Side-chain swaps in a nanobody designed against peptide deformylase

The target was peptide deformylase from Alphaproteobacteria.

Target sequence: MSILSLIYAPAKVLEKKAVEVKKIDNDIKNLVNNMFDTMYENNGVGLAAPQVNESLQILVMDCSNKDISLDRKVLINPRIIKQSNDYKEYEEGCLSFPDHYFTVSRPESLNVSFIDIDGNNKEFFFNGFEAVCVQHEIDHLSGTLFTSYLSRLKRQIIIKKMQKFKKNINKSI

Starting nanobody, numbered sequentially along the chain: EVQLVESGGGLVQAGGSLRLSCVASGIESRMFYIAWYRQPPGNERDWVATIFGMFRQRADSVKGRFTVSRDNAKNTLYLQMNSLEPEDTATYYCWDENYDIWGQGTLVTVSS

Folding the sequences together gives this model.
């Protein structure tokens, strides 16, 4: 059990399509456990494998509202199979973009097929906060960052701020 | 024992701004799921804004005017209220859903 290093934007691993998981072995199970620990340590409710420098189609999420009542979900090779025509706006943040929030409009609800940690095929219906969370994390697996919903000018401004942020972290180490 | 204490309320003229704070104390509150509610005089509590991890949502009536934010190092939730209107007059409460606790509230009065 260990806390993994977060990948901050800009980074190529965040911008490319992640690779399908072919086999769920002990290395994958260990990665998933470490992703949860990393997510919790950083006060997140979702995390995608590219955000910890693993170009694999794995996301973890826990959108529970209670400390002792966990609701962990592992989605391996997720695929959106149905989504609502109605959209809803949330201000989204991202662990790979500390202190940056943007309004994003997404389908209100969706069905996602995926493989769980035991290798079983699953389909789950998401709405509310879980819907925005799972869509945000699935975007990471396609190399799509939530900044893609911004104008080109705003994206460039955010990227410059992130480059400065990353430079300052390296100086402190 | 987790406690929530709101502050920053007061009297302000319409068009003005206030910043409310909600300080959480007690062991290890992460404020994963925490919200602002308000209770206008003689009315029920209305939802204002929520922080849920890295996601935020606001009631339609306050979009563009109110901003919710969190400072994890200070264990503090903020509500920045701009372009205040008399209809924003209420007692403002923070609520931590994880512990199902409410603060005692802070009164905001917006005069015309």

All structures and outcomes were computed predictions, and none was checked by experiment.

Trial 1. The nanobody received histidine in place of Arg30 and tryptophan in place of Phe32, both in CDR1, and its rank hardly moved. His30 hydrogen-bonded to target Asn43, whereas arginine had bonded to the backbone of target Tyr40. Phe32 had only grazed the surface, but the larger tryptophan lay against target Asn43, Val45 and Lys66. These contacts brought no net benefit, and the starting design remained the baseline.

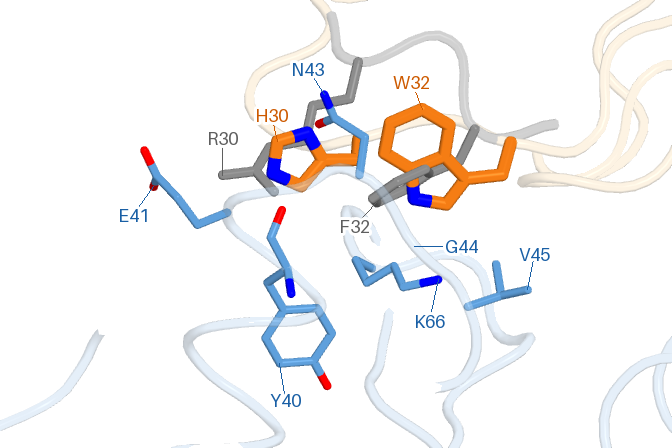
Histidine in place of Arg30 and tryptophan in place of Phe32, with old side chains gray, new ones orange and target residues, including Tyr40, Asn43 and Val45, blue. In every panel, a dashed line is a polar contact in that particular model; the text goes by what most predictions agree on, which may be fewer bonds.

Trial 2. With lysine in place of Arg30, tryptophan in place of Phe52 and threonine in place of Asn98, one swap in each CDR, the design ranked worse. It could not be placed reliably on the target, so its contacts were unknown. Phe52 had sat among target Val45, Cys63 and Phe129, a nonpolar patch where tryptophan may have been too bulky.

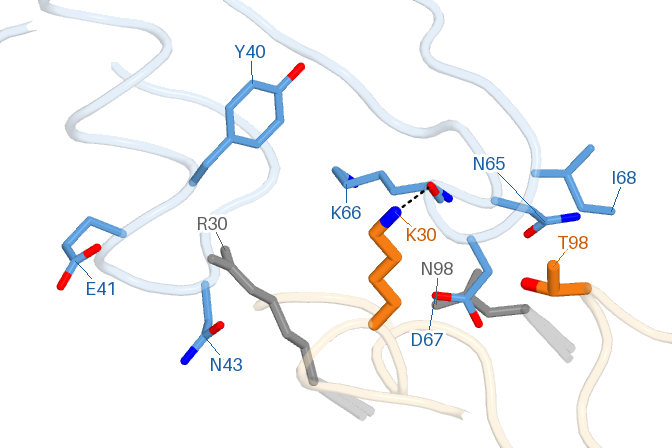
Lysine in place of Arg30 and threonine in place of Asn98, with target Tyr40, Asn43 and Asn65.

Trial 3. Aspartate in place of Arg30, serine in place of Phe32 and methionine in place of Arg56 gave far lower predicted affinity. No dependable complex emerged. Arg30 had touched target Tyr40, and Arg56 in CDR2 had lain beside target Glu91 and Tyr101. Removing two positive charges and adding a negative one may have been unfavorable at a site rich in acidic residues.

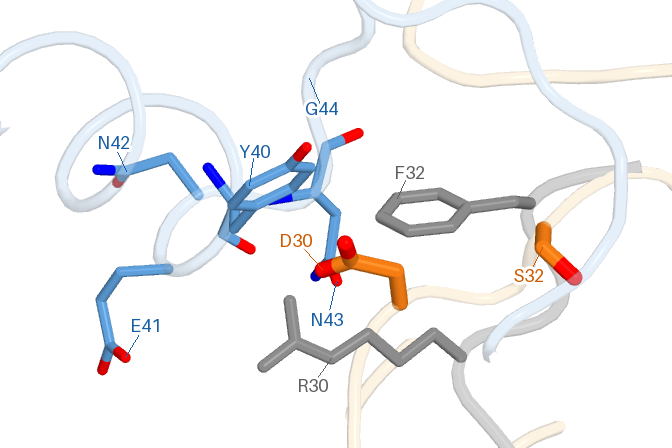
Aspartate in place of Arg30 and serine in place of Phe32, overlaid on the baseline pose with target Tyr40, Asn43 and Gly44.

Trial 4. A design with asparagine in place of Tyr33 and tyrosine in place of Phe52 ranked worse, and its position on the target was uncertain. Both original rings had rested against target Phe129. Removing one and adding a hydroxyl to the other plausibly disturbed this aromatic cluster.

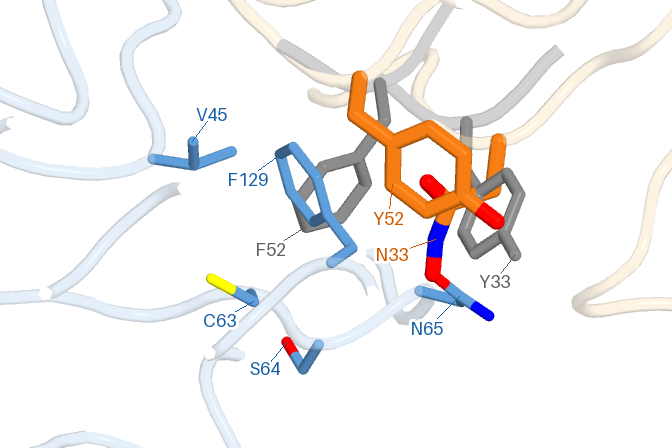
Asparagine in place of Tyr33 and tyrosine in place of Phe52, with target Val45, Cys63 and Phe129.

Trial 5. Lysine in place of Phe32 and leucine in place of Met54 gave higher predicted affinity, and both swaps entered the baseline. Where phenylalanine had made little contact, Lys32 formed a salt bridge with target Asp62, bonded to the target backbone at Asp62 and Ser64, and leaned on target Val45. Leu54 in CDR2 kept methionine's backbone hydrogen bond to target Gly93 and its fit against the Gly93 to Leu95 loop. Binder Arg56 also gained a hydrogen bond to target Tyr101. The new polar contacts or leucine's lower flexibility could have helped, but the swaps were not tested separately.

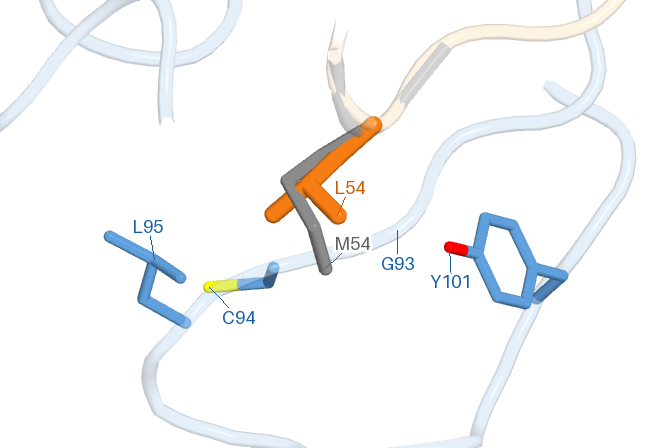
Leucine in place of Met54, with target Gly93, Cys94 and Leu95.

Trial 6. With leucine in place of Lys32 and glutamate in place of Arg58, predicted affinity was lower. Leu32 still touched target Val45 but lost lysine's polar contacts. In CDR2, the salt bridge from Arg58 to target Glu91 gave way to two negative charges close together. That repulsion was a plausible cause, although the swap at position 32 may have contributed.

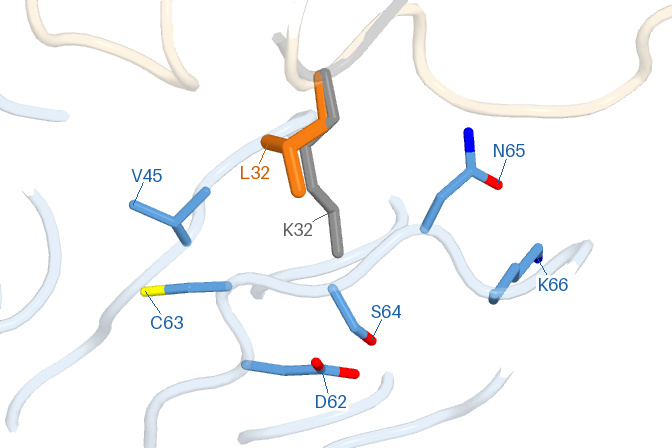
Leucine in place of Lys32, with target Val45, Asp62 and Ser64.

Trial 7. Asparagine in place of Phe55 and tyrosine in place of Arg56 left the design ranking far worse, without a credible bound arrangement. Phe55 in CDR2 had occupied a largely nonpolar pocket formed by target Val45, Glu92, Phe129, Val132, Cys133 and His136. Small, polar asparagine would probably fill it poorly, and tyrosine may not have reproduced arginine's contact with target Tyr101.

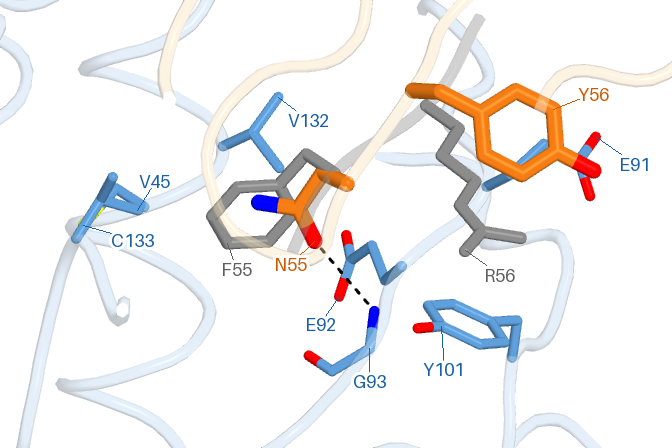
Asparagine in place of Phe55 and tyrosine in place of Arg56, with target Val45, Glu91, Tyr101 and Val132.

Trial 8. The nanobody carrying isoleucine in place of Leu54 and serine in place of Asn98 ranked far worse. Ile54 kept the backbone bond to target Gly93 but lost contact with target Leu95, perhaps because isoleucine branches closer to the backbone. In CDR3, the shorter Ser98 only brushed target Asn65, on which asparagine had rested. Binder Thr50 also left target Phe129, and binder Arg56 lost its bond to target Tyr101.

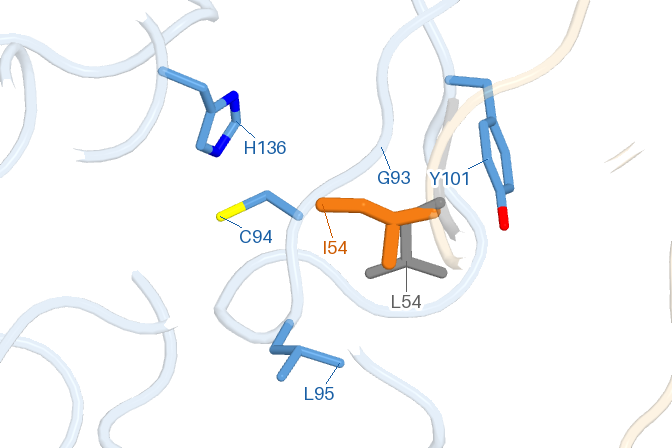
Isoleucine in place of Leu54, with target Gly93, Cys94 and Leu95.

Trial 9. For glutamine in place of Gly53 together with methionine in place of Phe55, predicted affinity was much lower. No reliable binding mode was found. Gly53 had been just within reach of target Val45, so a side chain there may have crowded the target or distorted CDR2. Methionine kept position 55 hydrophobic, and its share in the decline was unclear.

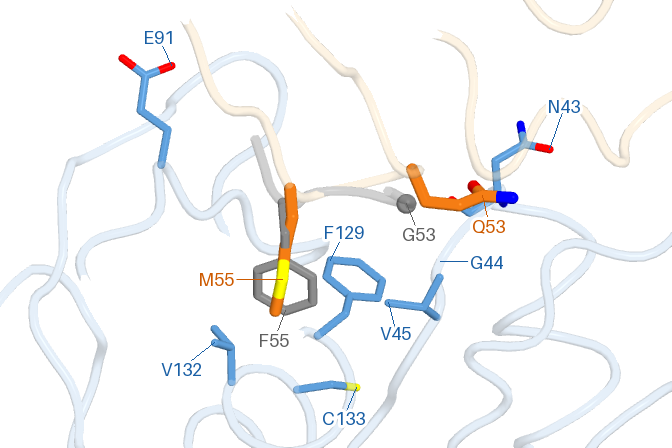
Glutamine in place of Gly53 and methionine in place of Phe55, with target Val45, Phe129 and Val132.

Trial 10. Alanine in place of Arg56 and proline in place of Gln57 produced a far worse rank and no trustworthy pose. In the baseline, this stretch of CDR2 ran along a target strand, with Arg56 paired backbone to backbone with target Glu91 and Gln57 against target Tyr90. Proline may have disrupted that geometry, while alanine removed the long side chain that had reached target Tyr101.

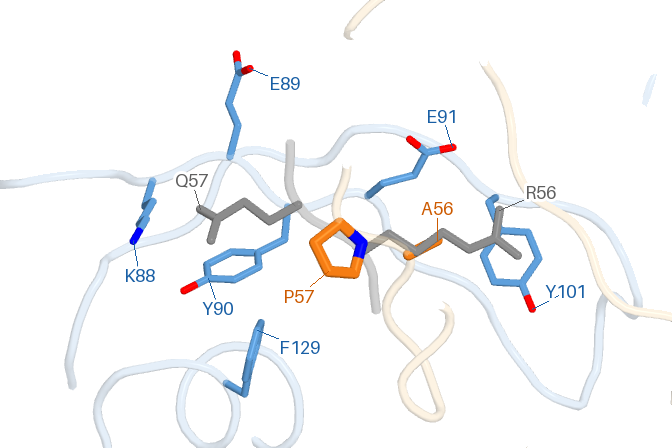
Alanine in place of Arg56 and proline in place of Gln57, with target Tyr90, Glu91 and Tyr101.

Trial 11. Leucine in place of Gln57 and phenylalanine in place of Tyr99 left predicted affinity about the same, and neither was kept. Leu57 retained the contact with target Tyr90 and added target Lys88 and Phe129. Phe99 in CDR3, lacking a hydroxyl, lost the hydrogen bond to target Asp67, and binder Arg56 lost its bond to target Tyr101. Gains and losses may have cancelled.

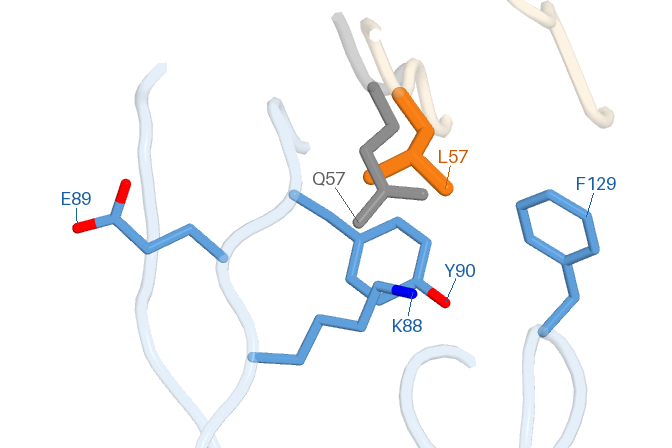
Leucine in place of Gln57, with target Lys88, Tyr90 and Phe129.

Trial 12. With proline in place of both Arg30 and Phe52, the design ranked far worse and could not be positioned with confidence. The swaps removed an arginine that by then lay against target Asn43 and the ring that met target Val45, Cys63 and Phe129. Proline's constrained backbone may also have reshaped both loops.

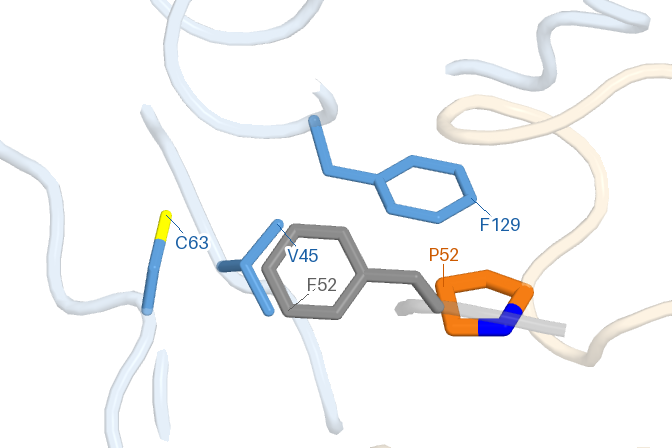
Proline in place of Phe52, overlaid on the baseline pose with target Val45, Cys63 and Phe129.

Trial 13. Lysine in place of Arg56 and arginine in place of Tyr99 made little difference to the rank, so the baseline stood. Lys56 preserved the backbone bond to target Glu91 and lay against both that residue and target Tyr101, though without arginine's hydrogen bond to the tyrosine. Arg99 exchanged a hydrogen bond with target Asp67 for a salt bridge. Each new residue appeared to do roughly its predecessor's job.

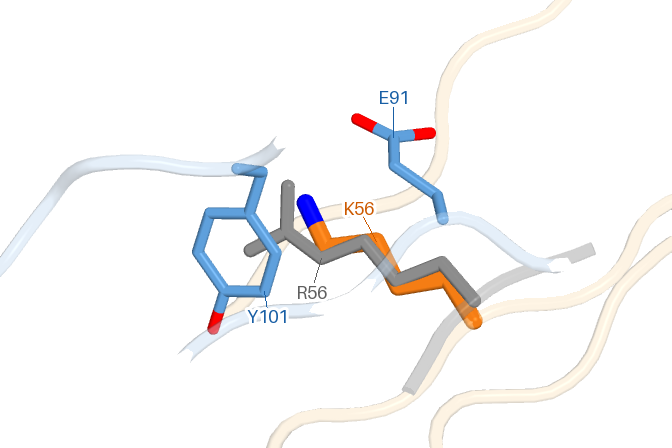
Lysine in place of Arg56, with target Glu91 and Tyr101.

Trial 14. Threonine in place of Phe52 and lysine in place of Gly53 led to far lower predicted affinity. The complex was too uncertain for contacts to be read. Threonine was probably too small to span target Val45, Cys63 and Phe129 as the ring had, and lysine may not have fitted where glycine had approached target Val45.

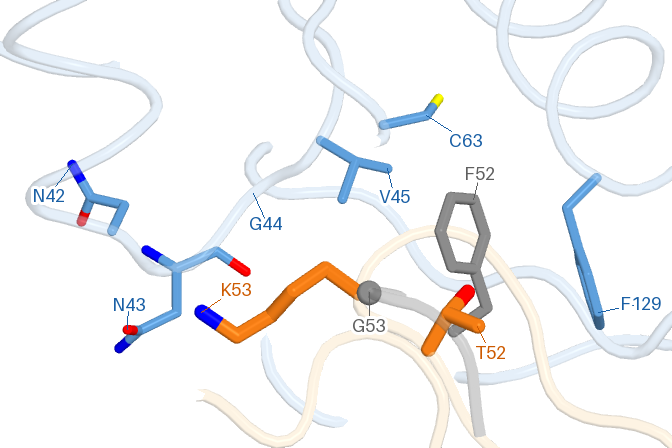
Threonine in place of Phe52 and lysine in place of Gly53, overlaid on the baseline pose with target Val45, Cys63 and Phe129.

Trial 15. Given arginine in place of Ser29 and tyrosine in place of Phe52, the nanobody ranked worse. Ser29 in CDR1 had skimmed target Asp67, and arginine found no lasting partner. Tyr52 stayed on target Phe129 but traded target Val45 and Cys63 for Tyr90, while binder Thr50 lost its contact with Phe129. The added hydroxyl may have been a poor match for the nonpolar patch, consistent with trial 4.

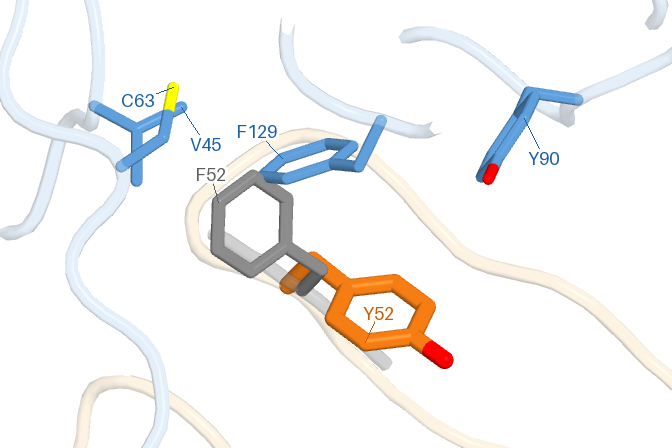
Tyrosine in place of Phe52, with target Val45, Cys63, Tyr90 and Phe129.

Trial 16. With valine in place of Lys32 and lysine in place of Arg56, the design ranked better and became the baseline. Val32 gave up the salt bridge to target Asp62 and only lightly touched target Val45, Cys63 and Asn65. Lys56 kept the backbone bond to target Glu91 and still rested on target Tyr101, without bonding to it. These local changes did not explain the gain. A small shift in fit might, since binder Gln57 now reached target Phe129 and binder Tyr99 reached target Ile68.

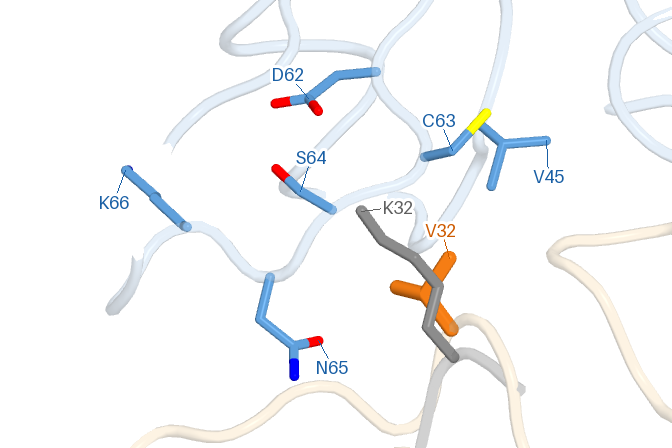
Valine in place of Lys32, with target Val45, Asp62, Cys63 and Asn65.

Trial 17. Histidine in place of Ser29, lysine in place of Glu97 and glycine in place of Asn98 yielded higher predicted affinity, and all three were carried forward. His29 bonded to the backbone of target Lys66, replacing a bond from serine's backbone to target Asp67. Gly98 lost asparagine's bond to the backbone of target Cys63 and most of its contact with that loop. Position 97 had no steady target contact before or after, while binder Lys56 settled against target Glu91. A more positive CDR3 may have suited the acidic site, but the contacts offered no clear cause.

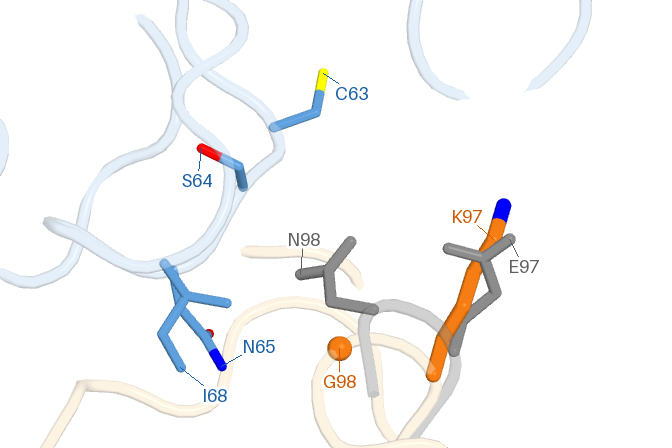
Lysine in place of Glu97 and glycine in place of Asn98, with target Cys63, Ser64, Asn65 and Ile68.

Trial 18. A design with glutamate in place of Tyr33, isoleucine in place of Phe55 and glutamate in place of Tyr99 ranked about level with the baseline and was not adopted. Ile55 held on to target Phe129, Val132 and Cys133 and added Tyr90, but lost Val45, Glu92 and His136. Glu33 left target Phe129 and bonded through its backbone to target Asn65, and Glu99 left target Ile68. The outcome suggested that neither tyrosine was essential and that a branched hydrophobic residue could serve in the pocket.

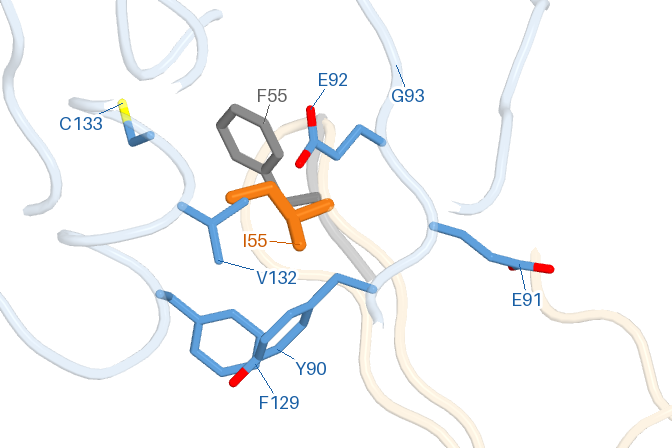
Isoleucine in place of Phe55, with target Tyr90, Phe129, Val132 and Cys133.

The best design overall came from trial 17, building on trials 5 and 16. It ranked far better than the start, from which it differed at His29, Val32, Leu54, Lys56, Lys97 and Gly98. Its interface was predicted with moderate confidence.

Final sequence: EVQLVESGGGLVQAGGSLRLSCVASGIEHRMVYIAWYRQPPGNERDWVATIFGLFKQRADSVKGRFTVSRDNAKNTLYLQMNSLEPEDTATYYCWDKGYDIWGQGTLVTVSS

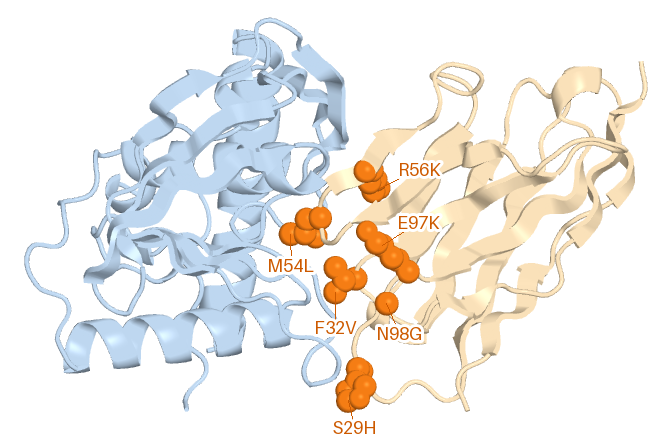
The whole final complex, with the target pale blue, the nanobody pale orange and side chains that differ from the start as orange spheres.

Taken together, the predictions favored an interface carried by CDR2, although no swap was tested alone. They favored phenylalanine at binder position 52 against target Val45, Cys63 and Phe129, glycine at 53, and leucine at 54 reaching target Leu95. Position 55 suited phenylalanine, or isoleucine, in the pocket by target Val132 and Cys133. Position 56 suited a long, positive side chain beside target Tyr101, with the backbone bonds to target Glu91 and Gly93 intact. CDR1 and CDR3 were more permissive, and a salt bridge from position 32 proved dispensable. The predictions disfavored designs that replaced Phe52 or Gly53, put isoleucine at 54 or asparagine or methionine at 55, removed the charge at 56, introduced proline into the contacting loops, or set a negative charge beside target Glu91.